Nanobody recognition of a putative phage metallopeptidase domain-containing protein from Planctomycetota

Target sequence: MKGASFDFCHAIRRLCDDLTIRLPEFRHIDMDQVAIGFAQARRSVPYGLQAKLTPMRFENGNLVTRRGRHNWTIRRLFAGEQEILYILTFYLPRFQEQTFREKLITICHELYHISADFNGDIRRLGGRYHVHSHSQNEYDRQMGEFVDQYLKLNPPKELCHFLNFNFRQLEQEYGSVVGLKIPIPKMLRIPDLRTA

Starting nanobody, numbered sequentially along the chain: QVQLVESGGGLVQAGGSLRLSCAASGYTSNILIMGWFRQAPGKEREGVAAMLVDPIFTLYADSVKGRFTISRDKGKNTVYLQMDSLKPEDTATYYCAAADLNYKKSKWDHWGQGTQVTVSS

A model of the two together, with the target as the first chain:
Amino acid sequence: MKGASFDFCHAIRRLCDDLTIRLPEFRHIDMDQVAIGFAQARRSVPYGLQAKLTPMRFENGNLVTRRGRHNWTIRRLFAGEQEILYILTFYLPRFQEQTFREKLITICHELYHISADFNGDIRRLGGRYHVHSHSQNEYDRQMGEFVDQYLKLNPPKELCHFLNFNFRQLEQEYGSVVGLKIPIPKMLRIPDLRTA
Amino acid sequence: QVQLVESGGGLVQAGGSLRLSCAASGYTSNILIMGWFRQAPGKEREGVAAMLVDPIFTLYADSVKGRFTISRDKGKNTVYLQMDSLKPEDTATYYCAAADLNYKKSKWDHWGQGTQVTVSS
Repeated sequence: MKGASFDFCHAIRRLCDDLTIRLPEFRHIDMDQVAIGFAQARRSVPYGLQAKLTPMRFENGNLVTRRGRHNWTIRRLFAGEQEILYILTFYLPRFQEQTFREKLITICHELYHISADFNGDIRRLGGRYHVHSHSQNEYDRQMGEFVDQYLKLNPPKELCHFLNFNFRQLEQEYGSVVGLKIPIPKMLRIPDLRTA
Repeated sequence: QVQLVESGGGLVQAGGSLRLSCAASGYTSNILIMGWFRQAPGKEREGVAAMLVDPIFTLYADSVKGRFTISRDKGKNTVYLQMDSLKPEDTATYYCAAADLNYKKSKWDHWGQGTQVTVSS
């Protein structure tokens, strides 16, 4: 253990696998189609992100979307033969500095952004792409309820153990914290059929 | 260098059908979309149909919707244009084109030499 490394993304994957099995609200998620990575948080970033879910598809799971007069696509990402429909990125050390409960809420929050159809789109509430279905307070309460439900089910304690540490404590225990850095794909503009 | 070779053009009576083929060779690993353009004498070149290499997405000019169908062979860089219910106004030189899609560039990078389609009335 000492002198090895802590694989952060593997730990998150194991926890998310269990969350998606135990919680009905997440049972539609196939974690084999979710890539998990981390990024280093910068002190100058104004938003203070702890995690982010990146969809690999557009509205209704379409590979193509129309914006203005142009069509856009995203280059698909594969792990072996498995298409990746979502990228879940954790910003370290910022995510790890949260409390145990806050870390679980953050994870549930990002998983909840996954479309109920699990089609590579985000969850669309009230027909709006980026808007929560309820007030911010109601949304936070809902994520807390998912966390309480999960913990009430007495999941294997080893899955959440790393959530008790801050980032420095992980480094002290394991020597280094490692994981996968996944570049976020950019939208690609499809040339139209007008005169070339 | 990508090379595009068209075939299947010819003379046909109005109401008839033709099938055009376009084979891509060379450094094709970055090609994501292939398509067909046409140019009649005295007119600007216009787009006819296009598809992503994967057949999930297709585009058609309004003037050919329902009459023309673009398709491809799986495992080959070959696209086809099935042209049905041909009209005299479809008479043109037909060009195959391909694009290397990227974030900053949205244009048809590669062109064939063209094949003539003539529709007699």

All structures and binding outcomes described here were computed by structure prediction; none was measured experimentally.

1. The first variant carried A50F in CDR2, where alanine had only grazed the target's Leu193. The prediction classed it as strongly affinity-reducing, and the starting design remained the incumbent. No reliable complex emerged, possibly because a phenyl ring could not fit where a methyl group had been.

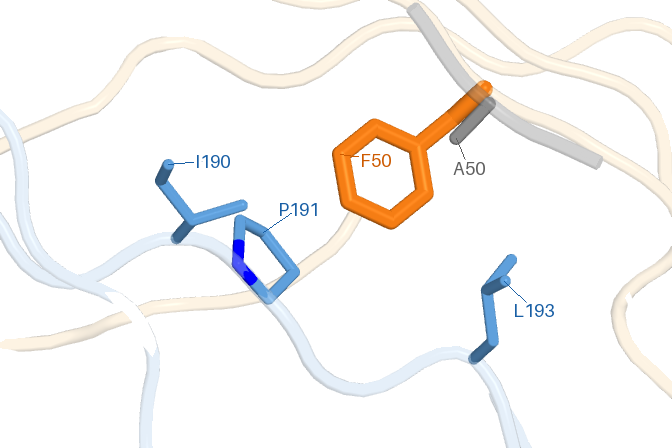
A50F near the target's Ile190, Pro191 and Leu193, with the old side chain gray, the new one orange and target residues blue. In every panel, a dashed line is a polar contact in that particular model; the text follows the consensus of the predictions, so the two can differ.

2. S106D replaced a CDR3 serine that lay against the target's Arg189. With S106D, the binder was predicted to bind about as avidly as before, and serine was kept. Aspartate met the target's Pro191 and Thr195 and hydrogen-bonded to the Asp192 backbone, but repulsion from that residue's like charge may have offset the gains.

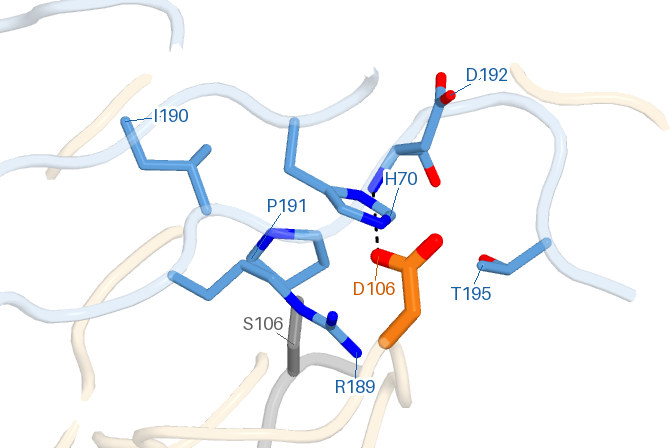
S106D with the target's Arg189, Pro191, Asp192 and Thr195.

3. K107E reversed the charge of a CDR3 residue that brushed the target's Pro191. The model indicated enhanced engagement, and this variant became the incumbent. Glutamate still made only glancing contact, while the binder's Ala99 now packed against Pro191. These contacts explained little, although an acidic residue plausibly suited a target segment bearing Lys186 and Arg189.

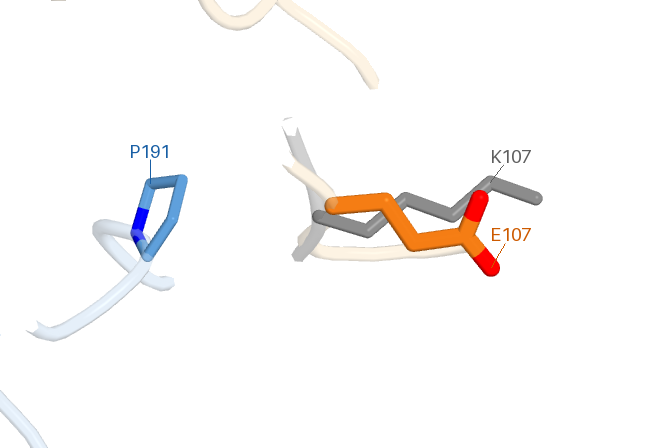
K107E beside the target's Pro191.

4. The next variant combined P55G in CDR2 with K105T and W108Y in CDR3. Pro55 had rested on the target's Leu63, Lys105 had no persistent partner, and Trp108 had packed against the target's Pro191 and hydrogen-bonded to the Asp192 backbone. The combination was expected to improve binding, and all three substitutions were carried forward. Tyr108 both packed against Pro191 and bonded to its backbone, Gly55 scarcely reached Leu63, and Thr105 stayed free. The binder's Asp54 lost its salt bridge to Arg76, and its Tyr103 left Lys186 and Leu188. The contacts did not clearly explain the gain, and no single substitution could be credited.

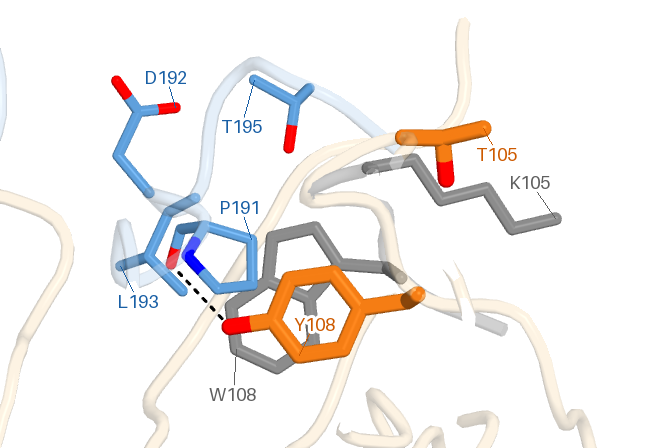
W108Y and K105T, shown with the target's Pro191, Asp192, Leu193 and Thr195.

5. L52F enlarged a CDR2 side chain that packed against the target's Ile190. The variant showed much poorer predicted binding and was discarded. The model could not place the binder with confidence, suggesting that this nonpolar site accommodated leucine but not a larger, rigid ring.

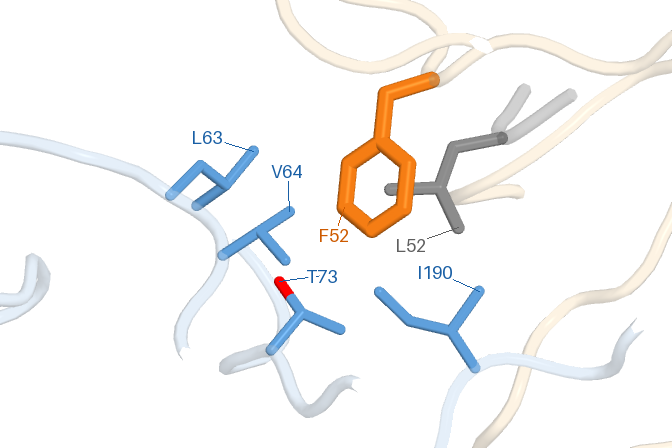
L52F among the target's Leu63, Val64, Thr73 and Ile190.

6. Y108L replaced the tyrosine that lay against the target's Pro191 and bonded to its backbone. Computed binding deteriorated sharply relative to the incumbent, which was retained. No dependable binding arrangement was found. Leucine lacked both a polar group and the broad aromatic face that typically pairs well with proline, and either loss could have mattered.

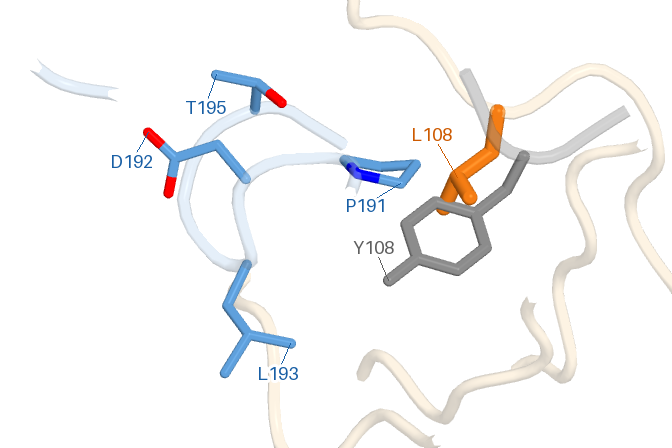
Y108L with the target's Pro191, Asp192, Leu193 and Thr195.

7. L59I altered the branching of a CDR2 residue in contact with the target's Leu193. The prediction classed it as affinity-neutral, and leucine stayed. Isoleucine made the same contact, so the precise shape of this nonpolar side chain appeared unimportant.

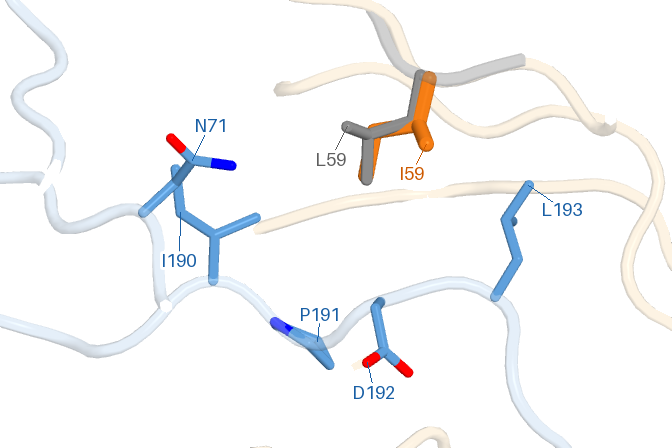
L59I near the target's Asn71, Ile190 and Leu193.

8. This variant joined L32I in CDR1 to L101Y and Y108R in CDR3. Leu32 had skimmed the target's Thr73, Leu188, Arg189 and Pro191, Leu101 had packed against Arg75 and Leu188, and Tyr108 had held Pro191. With these substitutions, the binder was predicted to bind far less avidly, and none was kept. No credible complex was modelled. Losing Tyr108 was a plausible cause, given Y108L, but the three effects could not be separated.

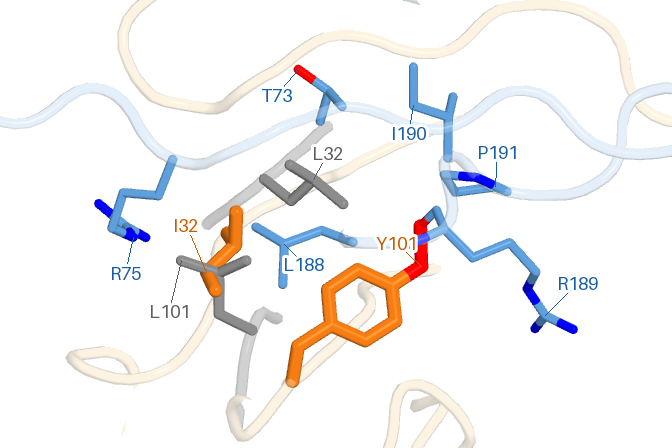
L101Y and L32I with the target's Thr73, Arg75, Leu188, Arg189 and Pro191.

9. F57W expanded a CDR2 ring that rested on the target's Val64, Asn71 and Ile190. Modelled engagement was preserved, and the incumbent stood. Tryptophan reached the same three residues, suggesting that phenylalanine already covered the useful surface.

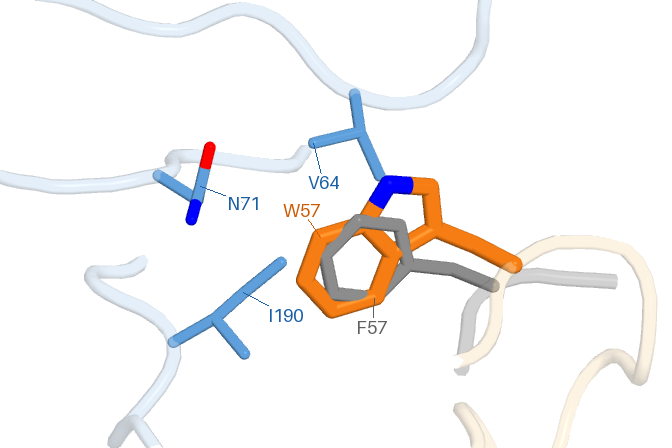
F57W beside the target's Val64, Asn71 and Ile190.

10. L59P put proline in place of the leucine touching the target's Leu193. It was expected to leave binding essentially as it was, and was not adopted. Proline maintained the contact, although the binder's Tyr108 lost its hydrogen bond to the Pro191 backbone. That bond therefore seemed dispensable, at least in this variant.

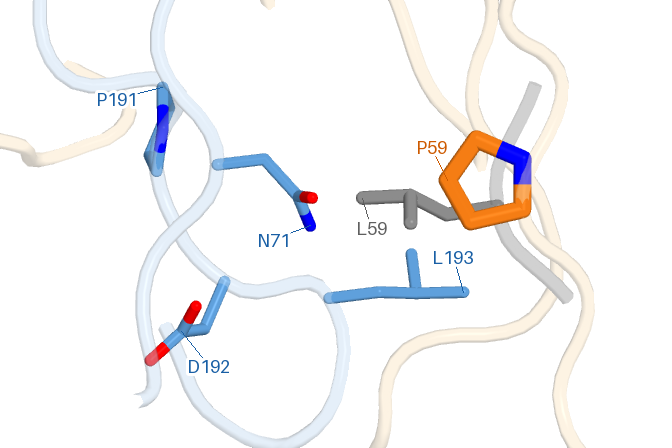
L59P near the target's Asn71, Pro191, Asp192 and Leu193.

11. Y108H exchanged the tyrosine bound to the target's Pro191 for a smaller, more polar ring. The variant showed far poorer predicted binding, and tyrosine was retained. The binder's placement became uncertain. Since tryptophan and tyrosine had supported a complex while leucine and histidine had not, a large aromatic surface was the likely requirement.

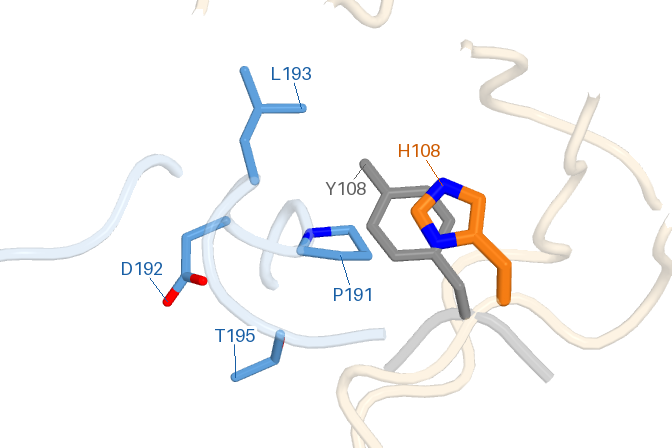
Y108H with the target's Pro191, Asp192, Leu193 and Thr195.

12. L101S shortened the CDR3 side chain that packed against the target's Arg75 and Leu188. Computed binding improved over the incumbent, and the variant took its place. Serine hydrogen-bonded to Arg75. Elsewhere, the binder's Leu32 settled on Leu188, its Leu52 reached Leu63, and its Asp54 bonded to the Arg76 backbone. A small polar residue probably suited the arginine better and let neighboring loops approach.

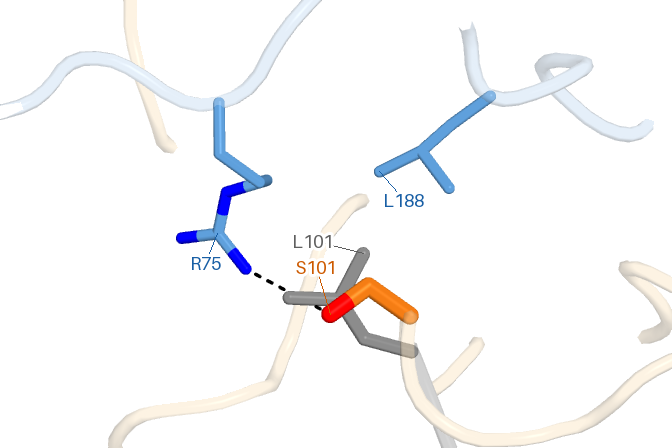
L101S beside the target's Arg75 and Leu188.

13. A50E introduced a charge at the CDR2 alanine that lay just within reach of the target's Leu193. The prediction classed it as strongly affinity-reducing, and it was dropped. Glutamate packed against Leu193 and the binder's Ile33 gained Ile190, but three binder contacts disappeared: Phe37 with Leu193, Leu52 with Ile190, and the Asp54 salt bridge with Arg75. Together with A50F, this suggested limited room, perhaps compounded here by charge in a nonpolar setting.

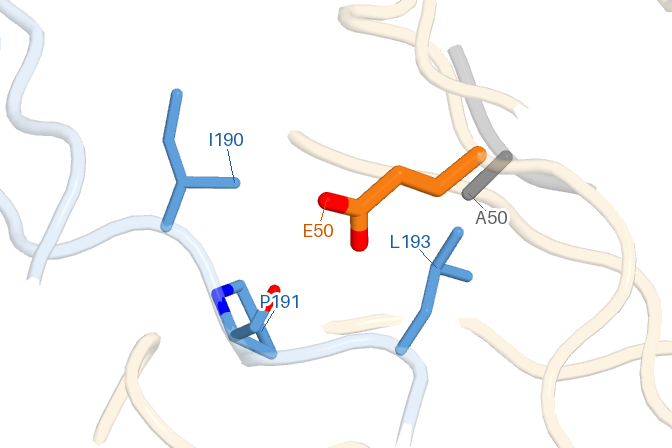
A50E near the target's Ile190, Pro191 and Leu193.

14. L32Y replaced the CDR1 leucine that now rested on the target's Leu188. With L32Y, the binder was predicted to bind more avidly, making this variant the incumbent. Tyrosine spanned the target's Thr73, Arg75, Leu188 and Pro191 and hydrogen-bonded to the Arg189 backbone. The binder's Ser29 backbone also bonded to Arg75, its Ile33 shifted from Pro191 to Ile190, its Leu52 moved from Ile190 to Thr73, and its Phe37 left Leu193. The long, hydroxyl-tipped ring probably helped by bridging two target segments.

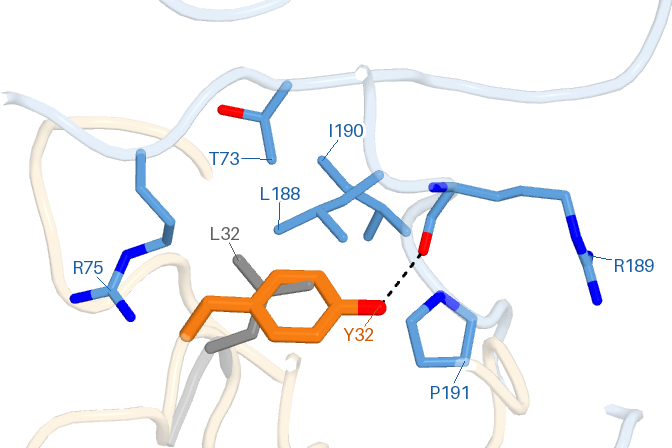
L32Y among the target's Thr73, Arg75, Leu188, Arg189 and Pro191.

15. This variant combined I33V, F57Y and S106G, one in each CDR. Ile33 had touched the target's Ile190, Phe57 had covered Val64, Asn71 and Ile190, and Ser106 had packed against Arg189 and bonded to it through the serine backbone. Modelled engagement was preserved, and the incumbent was kept. Val33 moved to Pro191, Tyr57 added a hydrogen bond to Asn71, and Gly106 made a backbone-to-backbone bond with Arg189. The binder's Thr105 gained Leu188 and Arg189, but its Tyr32 left Thr73, its Trp111 left Ala196, and its Tyr108 lost the bond to Pro191. Gains and losses may have cancelled.

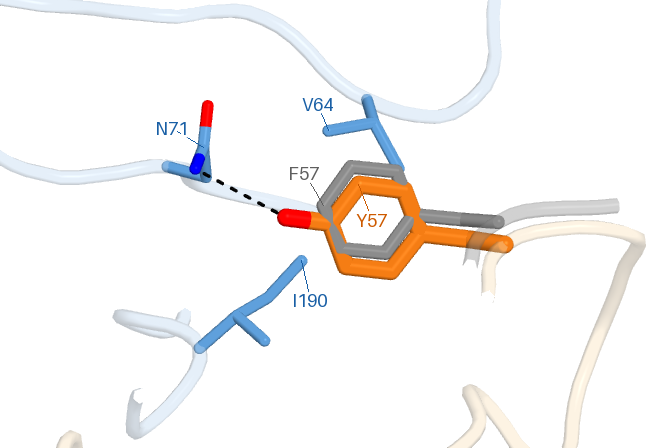
F57Y beside the target's Val64, Asn71 and Ile190.

16. I31L changed a CDR1 residue that made only marginal contact with the target's Arg75. It was expected to leave binding much the same, and isoleucine stayed. Leucine was equally peripheral, which probably explained the lack of effect.

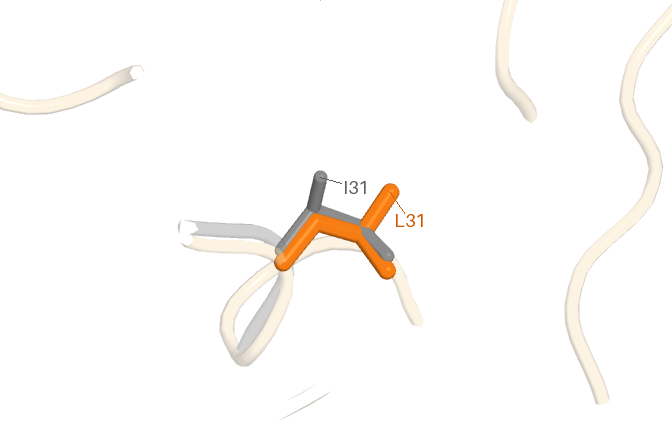
I31L, with no target residue close enough to be drawn.

The best design was the fourteenth variant, carrying L32Y, P55G, L101S, K105T, W108Y and K107E. Its interface was modelled with confidence, and its predicted binding far exceeded that of the starting nanobody.

Final sequence: QVQLVESGGGLVQAGGSLRLSCAASGYTSNIYIMGWFRQAPGKEREGVAAMLVDGIFTLYADSVKGRFTISRDKGKNTVYLQMDSLKPEDTATYYCAAADSNYKTSEYDHWGQGTQVTVSS

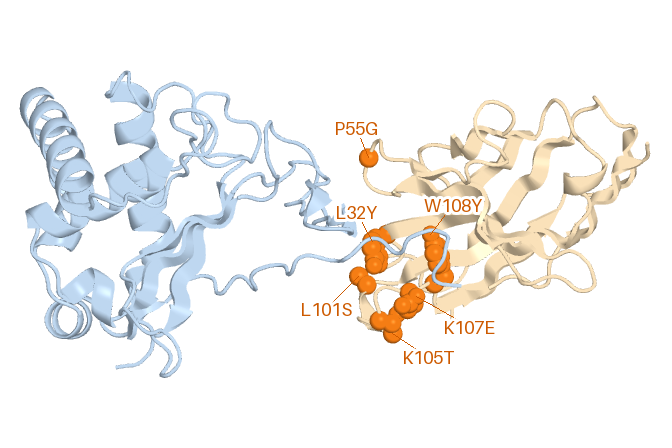
The final complex, with the target pale blue, the binder pale orange and side chains that differ from the start as orange spheres.

The predictions favored a binder that gripped two mostly looped target segments, Leu188 to Ala196 and Leu63 to Arg76. Large aromatics served best around the target's Pro191, with tyrosine at binder position 32 bridging both segments and tyrosine or tryptophan at 108. Leucine at 52 and an aromatic at 57 covered the target's Leu63, Val64, Asn71, Thr73 and Ile190. Position 59 accepted several nonpolar shapes against Leu193. The binder's framework also contributed, with Gly47 bonding to the Leu193 backbone and Phe37 and Trp111 contacting Ala196.

The target's arginines were matched by acidic partners. In the final model, the binder's Asp54 formed a salt bridge with Arg75, and its Glu107 formed one with Arg189 while hydrogen-bonding to Thr195. Serine was preferred to leucine at binder position 101, although it ended up against Leu188 without its earlier bond to Arg75. The predictions argued against enlarging the binder's Ala50, placing phenylalanine at 52, or reducing 108 to leucine or histidine.